# Reading a nanobody interface on a Shewanella DUF2835 protein

A tyrosine on a short helix is the landmark of this site on a DUF2835 domain-containing protein from Shewanella. Around it lie a loop and two strands, and the binder facing them is a 122-residue nanobody. All structures and changes in binding here are computed, and none has been confirmed by measurement.

Target: MMEFLFSLNVSYEAFLPYYQGLAEKVQVRDHQGRVLHINGKYFRPYLTPQGIHGQFKLVLNREGNFKSLNKL

Starting nanobody: QVQLVESGGGSVQPGGSLRLSCVVSGYISSVEYVGWFRQVPGKGLEWVSGIIISSGRTYYADSVKGRFTISQDNAKNTVYLQMNSLKPEDTAMYYCAALAWDPSRGSLYDYWGKGTQVTVSS

Predicted structure:
């Protein structure tokens, strides 16, 4: 299992293309400086009218496949 | 950290063309995405078009497909919106916005310009 900690503070409008699936993956940098490309659909449970705000933990399996995304 | 300045707005007749510019400055190496949005007074923001800076991949709202083209000139740190076949319904304040990693916040963050007015009327 690989774990990545990162933060987002983006408005609803700015993230809309990723939420609607128009743009496939959002690039984020974790707190250790690693660059991640995450399918924007995994953020859907955390999207509010104010956007997406907070700290997140991404877990991938050893093959690099998505396991979970949780808001901390 | 990232600053955005729109220009190129103005008044045109229906069927006319305008080219908007969004000049990006500051911490530009961390910019992932630039999008254009528009707002008619009394209504919410509408997403118009976007470009992924690293790949050059472009996206459009259905209402502007075939009429608008987004592009970039990395040497000038500028994103353009070429607007052709303009209609009165395209009248709005146009904003550019960027998604970028902000090292001072340690997070992905969005930055907005102040807007440029586009008016299409006969």
């Amino acid at each position: 299992m690989m774990e990545f900690l990162f933060s987002l503070n983006v408005s609803y409008e700015a993230f809309l293309p990723y939420y609607q699936g128009l743009a496939e993956k959002v690039q984020v940098r974790d707190h250790q400086g690693r660059v991640l490309h995450i399918n924007g659909k995994y953020f859907r449970p955390y999207l509010t009218p104010q956007g997406i705000h907070g700290q997140f933990k991404l877990v991938l399996n050893r093959e690099g496949n998505f396991k979970s995304l949780n808001k901390l | 950290q990232v600053q955005l300045v729109e220009s190129g707005g103005g008044s045109v007749q229906p069927g006319g063309s305008l080219r908007l510019s969004c000049v990006v400055s500051g911490y530009i190496s961390s910019v992932e995405y630039v999008g254009w949005f528009r707002q008619v007074p009394g209504k919410g923001l509408e997403w118009v078009s976007g470009i992924i800076i690293s790949s050059g991949r472009t996206y459009y709202a259905d209402s502007v497909k075939g009429r608008f083209t987004i592009s970039q000139d990395n040497a000038k740190n500028t994103v353009y919106l070429q607007m052709n076949s303009l209609k009165p319904e395209d009248t709005a304040m146009y904003y550019c916005a960027a998604l970028a990693w902000d090292p001072s916040r340690g997070s992905l963050y969005d930055y907005w310009g102040k807007g440029t007015q586009v008016t299409v009327s006969s």

Numbering runs sequentially along each chain, without an antibody scheme. The landmark is target Y18. Substitutions are always in the binder, and each mutant is built from and compared with the working design, the best so far.

## 1. Y33->E, Y59->E and S107->L

Only gains in predicted binding are kept. Does this mutant, altered in all three CDRs, qualify?

Result: It does not; predicted binding falls sharply, and no reliable pose emerges. Binder Y33 originally rests on target P17 and Y18, Y59 on target L22 and A23, and S107 hydrogen-bonds to target N9. Putting charges against nonpolar surfaces and removing a hydroxyl could each hurt, but their effects cannot be separated.

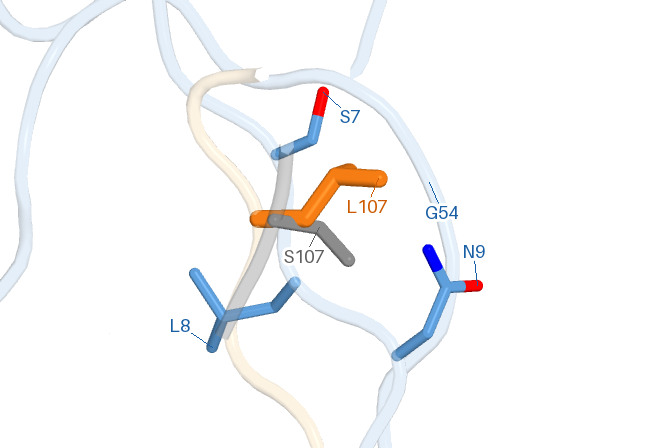
S107->L overlaid on the earlier pose near target S7, L8 and N9, with the old side chain gray, the new one orange and target residues blue. Only one of the repeated predictions is pictured each time, with dashes for its possible hydrogen bonds; the text counts only contacts that most of the models share.

## 2. D110->Q

How does D110->Q, in CDR3, compare with the working design in predicted affinity?

Result: It falls far short, with no dependable pose. Binder D110 sits against target V10, S11 and A14 and hydrogen-bonds to both the side chain and backbone of S11. Glutamine, longer and neutral, probably cannot reproduce that arrangement.

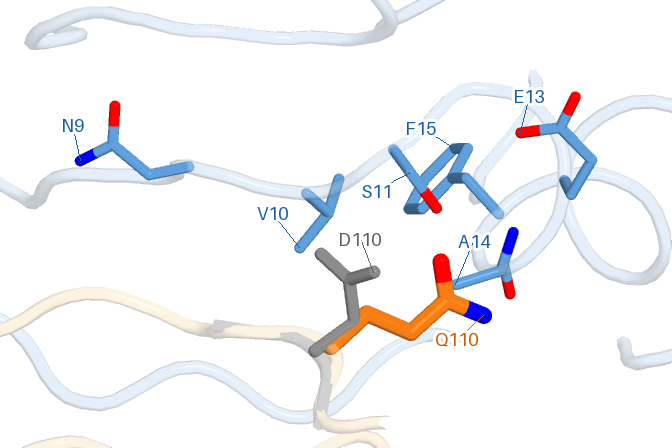
D110->Q overlaid on the earlier pose near target V10, S11 and A14.

## 3. E32->D, W101->Y and S107->E

Do these substitutions in CDR1 and CDR3 make the nanobody bind better?

Result: Yes, predicted binding rises, and all three enter the working design. Binder E107 keeps serine's contacts with target S7 and L8 and its hydrogen bond to N9, while adding packing against N9. Y101 lies against target R29, as tryptophan does. D32 still touches target Q27 but gives up the V26 contact and hydrogen bonds to Y18 and Q27. No single substitution can take the credit.

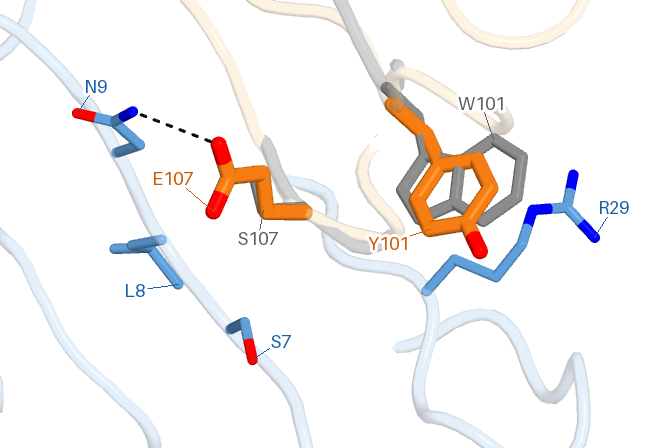
S107->E and W101->Y with target S7, L8, N9 and R29.

## 4. D110->S

Does D110->S, in CDR3, earn a place by improving binding?

Result: It does not; predicted binding drops steeply and the pose becomes uncertain. Serine can hydrogen-bond, but one short hydroxyl seems a poor substitute for a carboxylate engaging target S11 twice.

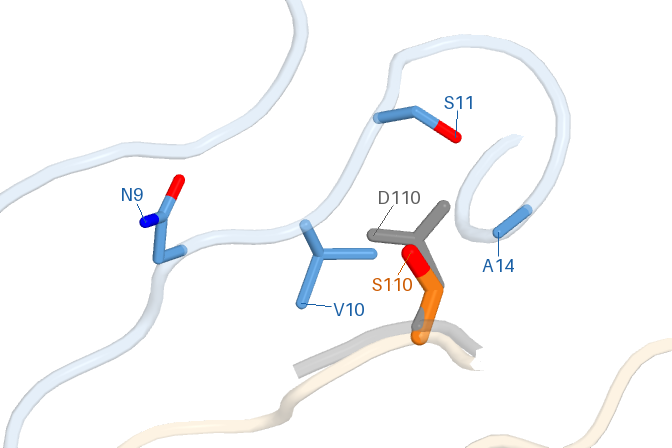
D110->S overlaid on the earlier pose near target V10, S11 and A14.

## 5. Y101->I

Where does Y101->I, in CDR3, stand against the working design?

Result: Its predicted affinity is lower. Isoleucine still touches target R29, so the contacts alone do not explain the loss. An aromatic face may suit arginine's flat, charged end better than an aliphatic chain does.

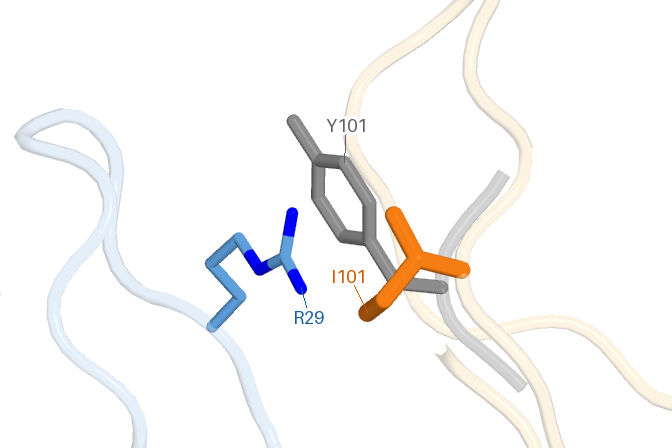
Y101->I beside target R29.

## 6. L108->W

Does L108->W, in CDR3, strengthen binding?

Result: No, predicted binding is much weaker, with no credible pose. Binder L108 forms backbone-to-backbone hydrogen bonds with target S7 and N9, while its side chain meets L8 and V10. Tryptophan is probably too bulky to let the backbones pair.

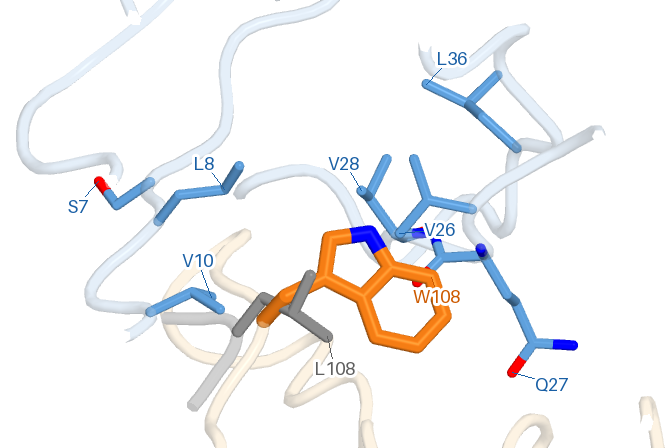
L108->W overlaid on the earlier pose near target L8, V10 and V28.

## 7. Y59->R, L99->Q and Y101->T

Does this combination in CDR2 and CDR3 qualify as an improvement?

Result: It does not; predicted binding falls a long way, and the model finds no settled pose. The mutant removes rings that contact target L22, A23 and R29, and puts a polar amide where binder L99 meets target V10 and Y18. Any of these could contribute.

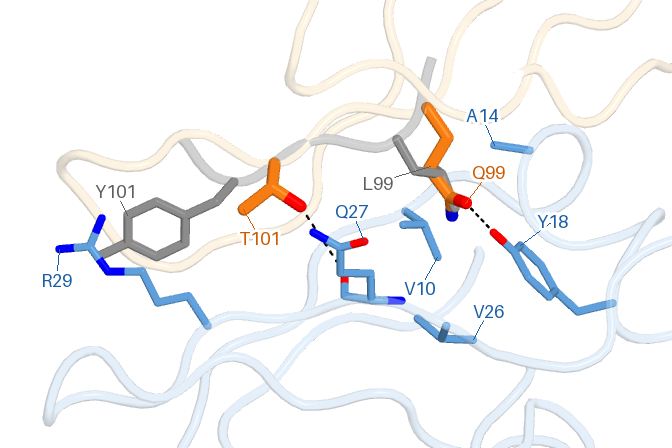
L99->Q and Y101->T with target V10, Y18 and R29.

## 8. L108->P

How does L108->P, in CDR3, measure up to the working design?

Result: It trails far behind in predicted affinity, without a trustworthy pose. Proline lacks an amide hydrogen and constrains the chain, which likely disrupts backbone pairing with target S7 and N9.

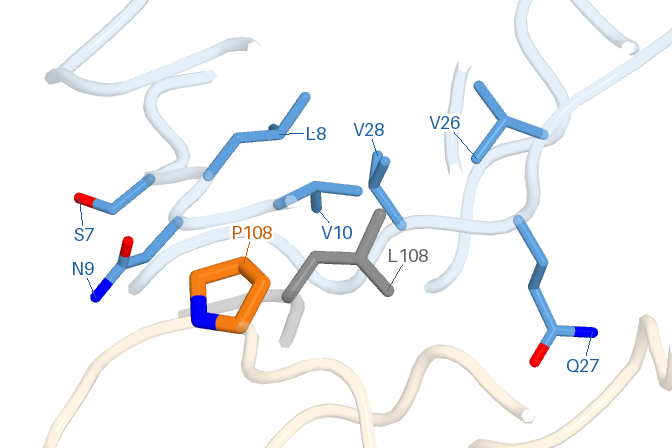
L108->P overlaid on the earlier pose near target S7, L8 and N9.

## 9. S30->H

Does S30->H, in CDR1, help the nanobody bind?

Result: No, predicted binding stays about the same, and serine is retained. Binder S30 only grazes target Q27, and histidine brushes Q27 and R29. The position seems too peripheral for this exchange to matter.

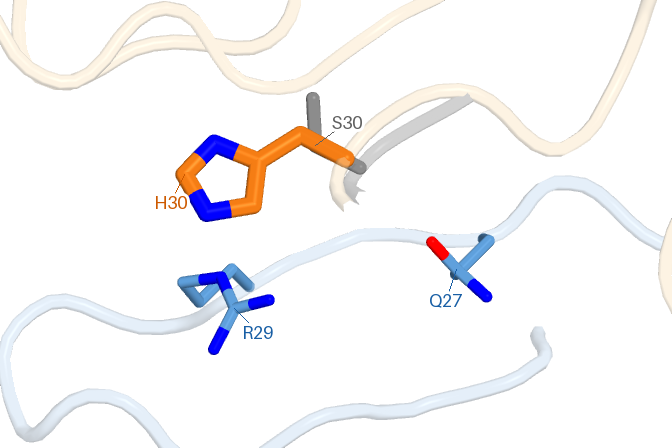
S30->H near target Q27 and R29.

## 10. E107->D

Does E107->D, in CDR3, make the cut?

Result: It does not; predicted binding goes down. Aspartate keeps the contact with target S7 but loses L8 and N9, including the hydrogen bond. Since the charge is unchanged, shorter reach or altered geometry is the likely cause.

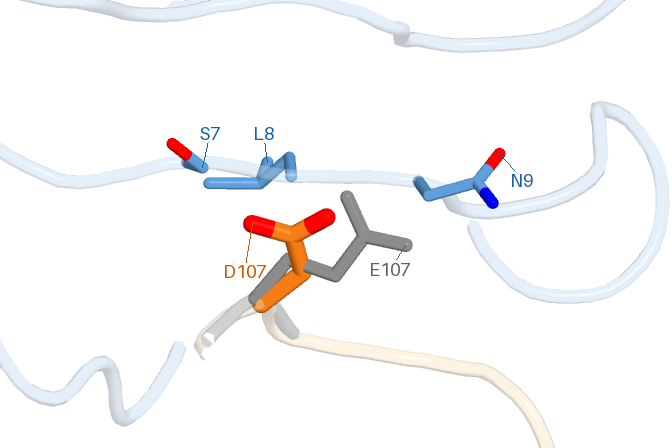
E107->D beside target S7, L8 and N9.

## 11. L108->V

How does L108->V, in CDR3, compare in predicted affinity?

Result: It outperforms the working design and is carried forward. Valine preserves the backbone bonds to target S7 and N9 and the L8 contact, while trading V10 for V28. Its compact, branched shape favors strand geometry, which may help the pairing.

Contacts also shift elsewhere. Binder Y59 leaves target A23 and hydrogen-bonds to E24, which binder I52 now touches too. Framework F37 moves from target E13 to P17, and binder D32 leaves Q27. The gain may partly reflect this reseating.

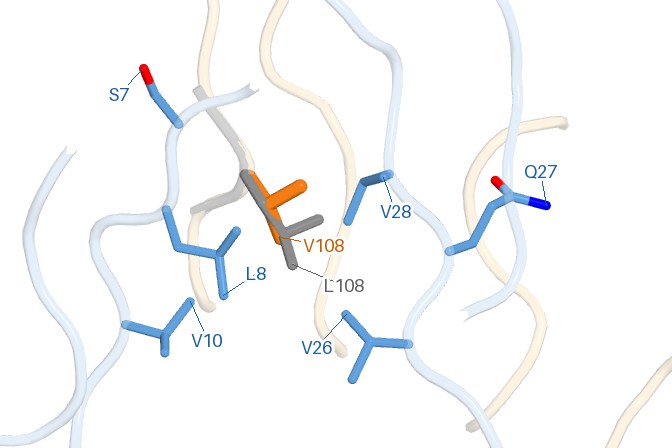
L108->V with target L8, V10 and V28.

## 12. V108->F

Does V108->F, in CDR3, improve binding?

Result: No, predicted binding is far worse and the pose is unresolved. As with tryptophan, a large ring probably overfills the space by target L8 and V28.

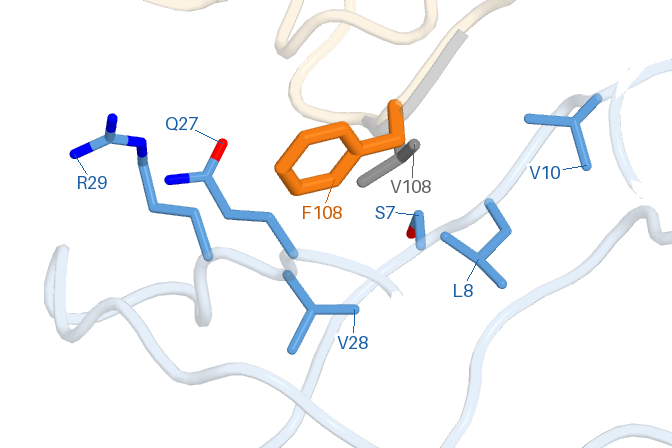
V108->F with target L8, V10 and V28.

## 13. Y27->G, V31->T and Y101->S

Do these substitutions in CDR1 and CDR3 qualify for keeping?

Result: They do not; predicted binding drops heavily. Glycine loses binder Y27's hydrogen bond to target R29, and T31 loses valine's faint contact with Q27. S101 still touches R29, but without a ring. The new contacts with target E24 also disappear. Stripping two tyrosines from around R29 is a plausible cause, though no substitution is isolated.

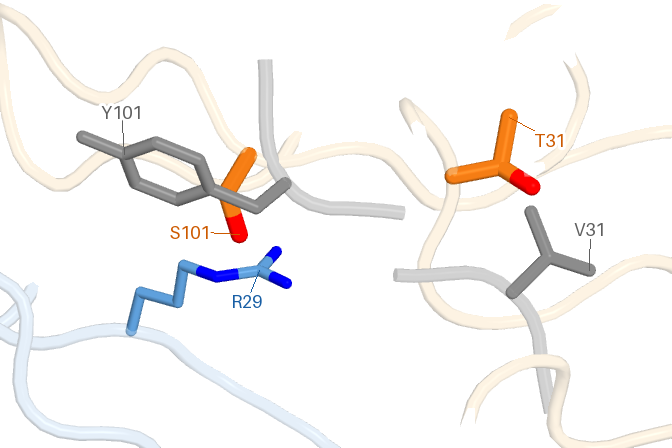
Y101->S and V31->T, with target R29.

## 14. D110->L

How does D110->L, in CDR3, fare against the working design?

Result: Its predicted affinity is far lower, with no convincing pose. Leucine branches like aspartate, but its side chain cannot hydrogen-bond to target S11. Together with glutamine and serine, this suggests a need for a carboxylate at just this length.

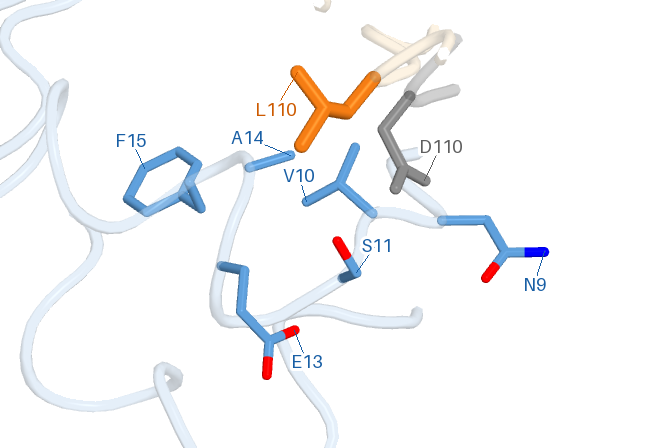
D110->L overlaid on the earlier pose near target V10, S11 and A14.

## 15. Y33->F, V108->L and D110->P

Does this mutant of CDR1 and CDR3 bind better?

Result: No, predicted binding is much worse, and no stable placement is found. Phenylalanine keeps the ring that meets target P17, Y18 and A23, and leucine at 108 is tolerated in earlier designs. Losing binder D110's bonds to target S11 is therefore the leading suspect, though unproven here.

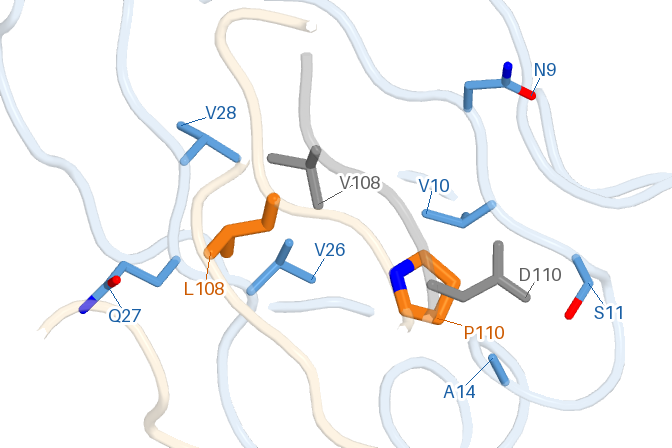
V108->L and D110->P overlaid on the earlier pose near target V10, S11 and V28.

## 16. Y33->E

Does Y33->E, in CDR1, qualify on its own?

Result: It does not; predicted binding falls sharply. Glutamate still touches target Y18 and even hydrogen-bonds to it, but loses P17 and A23. Binder I52 and Y59 also lose their hold on target E24. One new hydrogen bond apparently cannot replace a ring's broad packing.

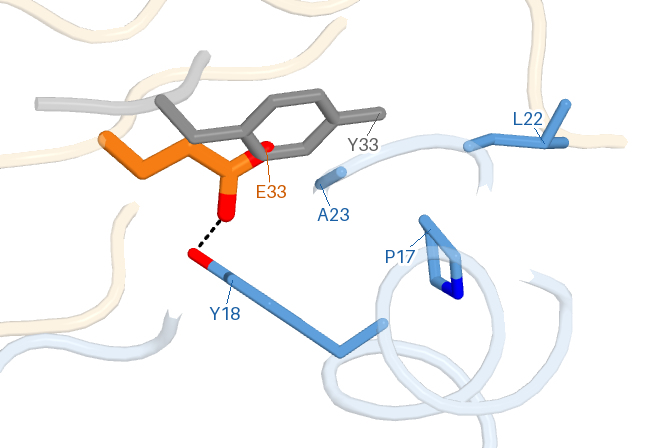
Y33->E with target P17, Y18 and A23.

## What this target wants

The best design is mutant 11, carrying E32->D, W101->Y, S107->E and L108->V. It has a confidently modelled interface and is predicted to bind far better than the starting nanobody.

Final nanobody: QVQLVESGGGSVQPGGSLRLSCVVSGYISSVDYVGWFRQVPGKGLEWVSGIIISSGRTYYADSVKGRFTISQDNAKNTVYLQMNSLKPEDTAMYYCAALAYDPSRGEVYDYWGKGTQVTVSS

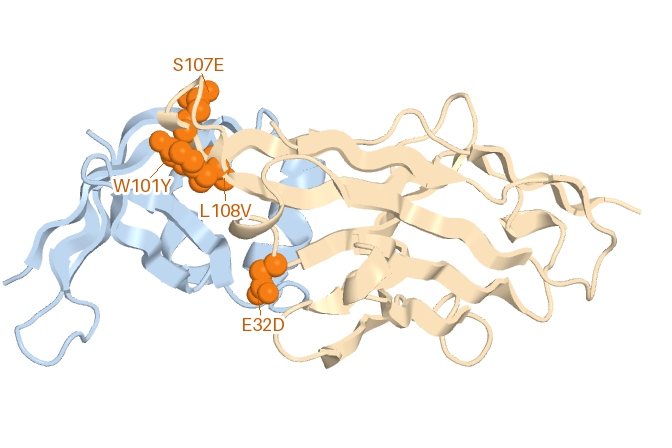
The final complex, with the target pale blue, the binder pale orange and side chains that differ from the start as orange spheres.

In CDR3, the predictions favor aspartate at binder 110, bonded to target S11, and a compact aliphatic residue at 108, whose backbone pairs with target S7 and N9. Valine does best there. Glutamate beats aspartate at 107, although it touches only target S7 in the final model.

They also favor rings at binder 33, over target P17 and Y18, and at 101, against target R29. Other contacts are not tested singly: binder Y27 bonds to target R29, L99 packs against Y18 and its neighbors, R57 and Y59 engage E24, and framework F37, L45, W47 and W112 cover the helix.

The predictions argue against replacing D110, putting large rings or proline at 108, and exchanging the tyrosines at 33 and 101 for nonaromatic side chains.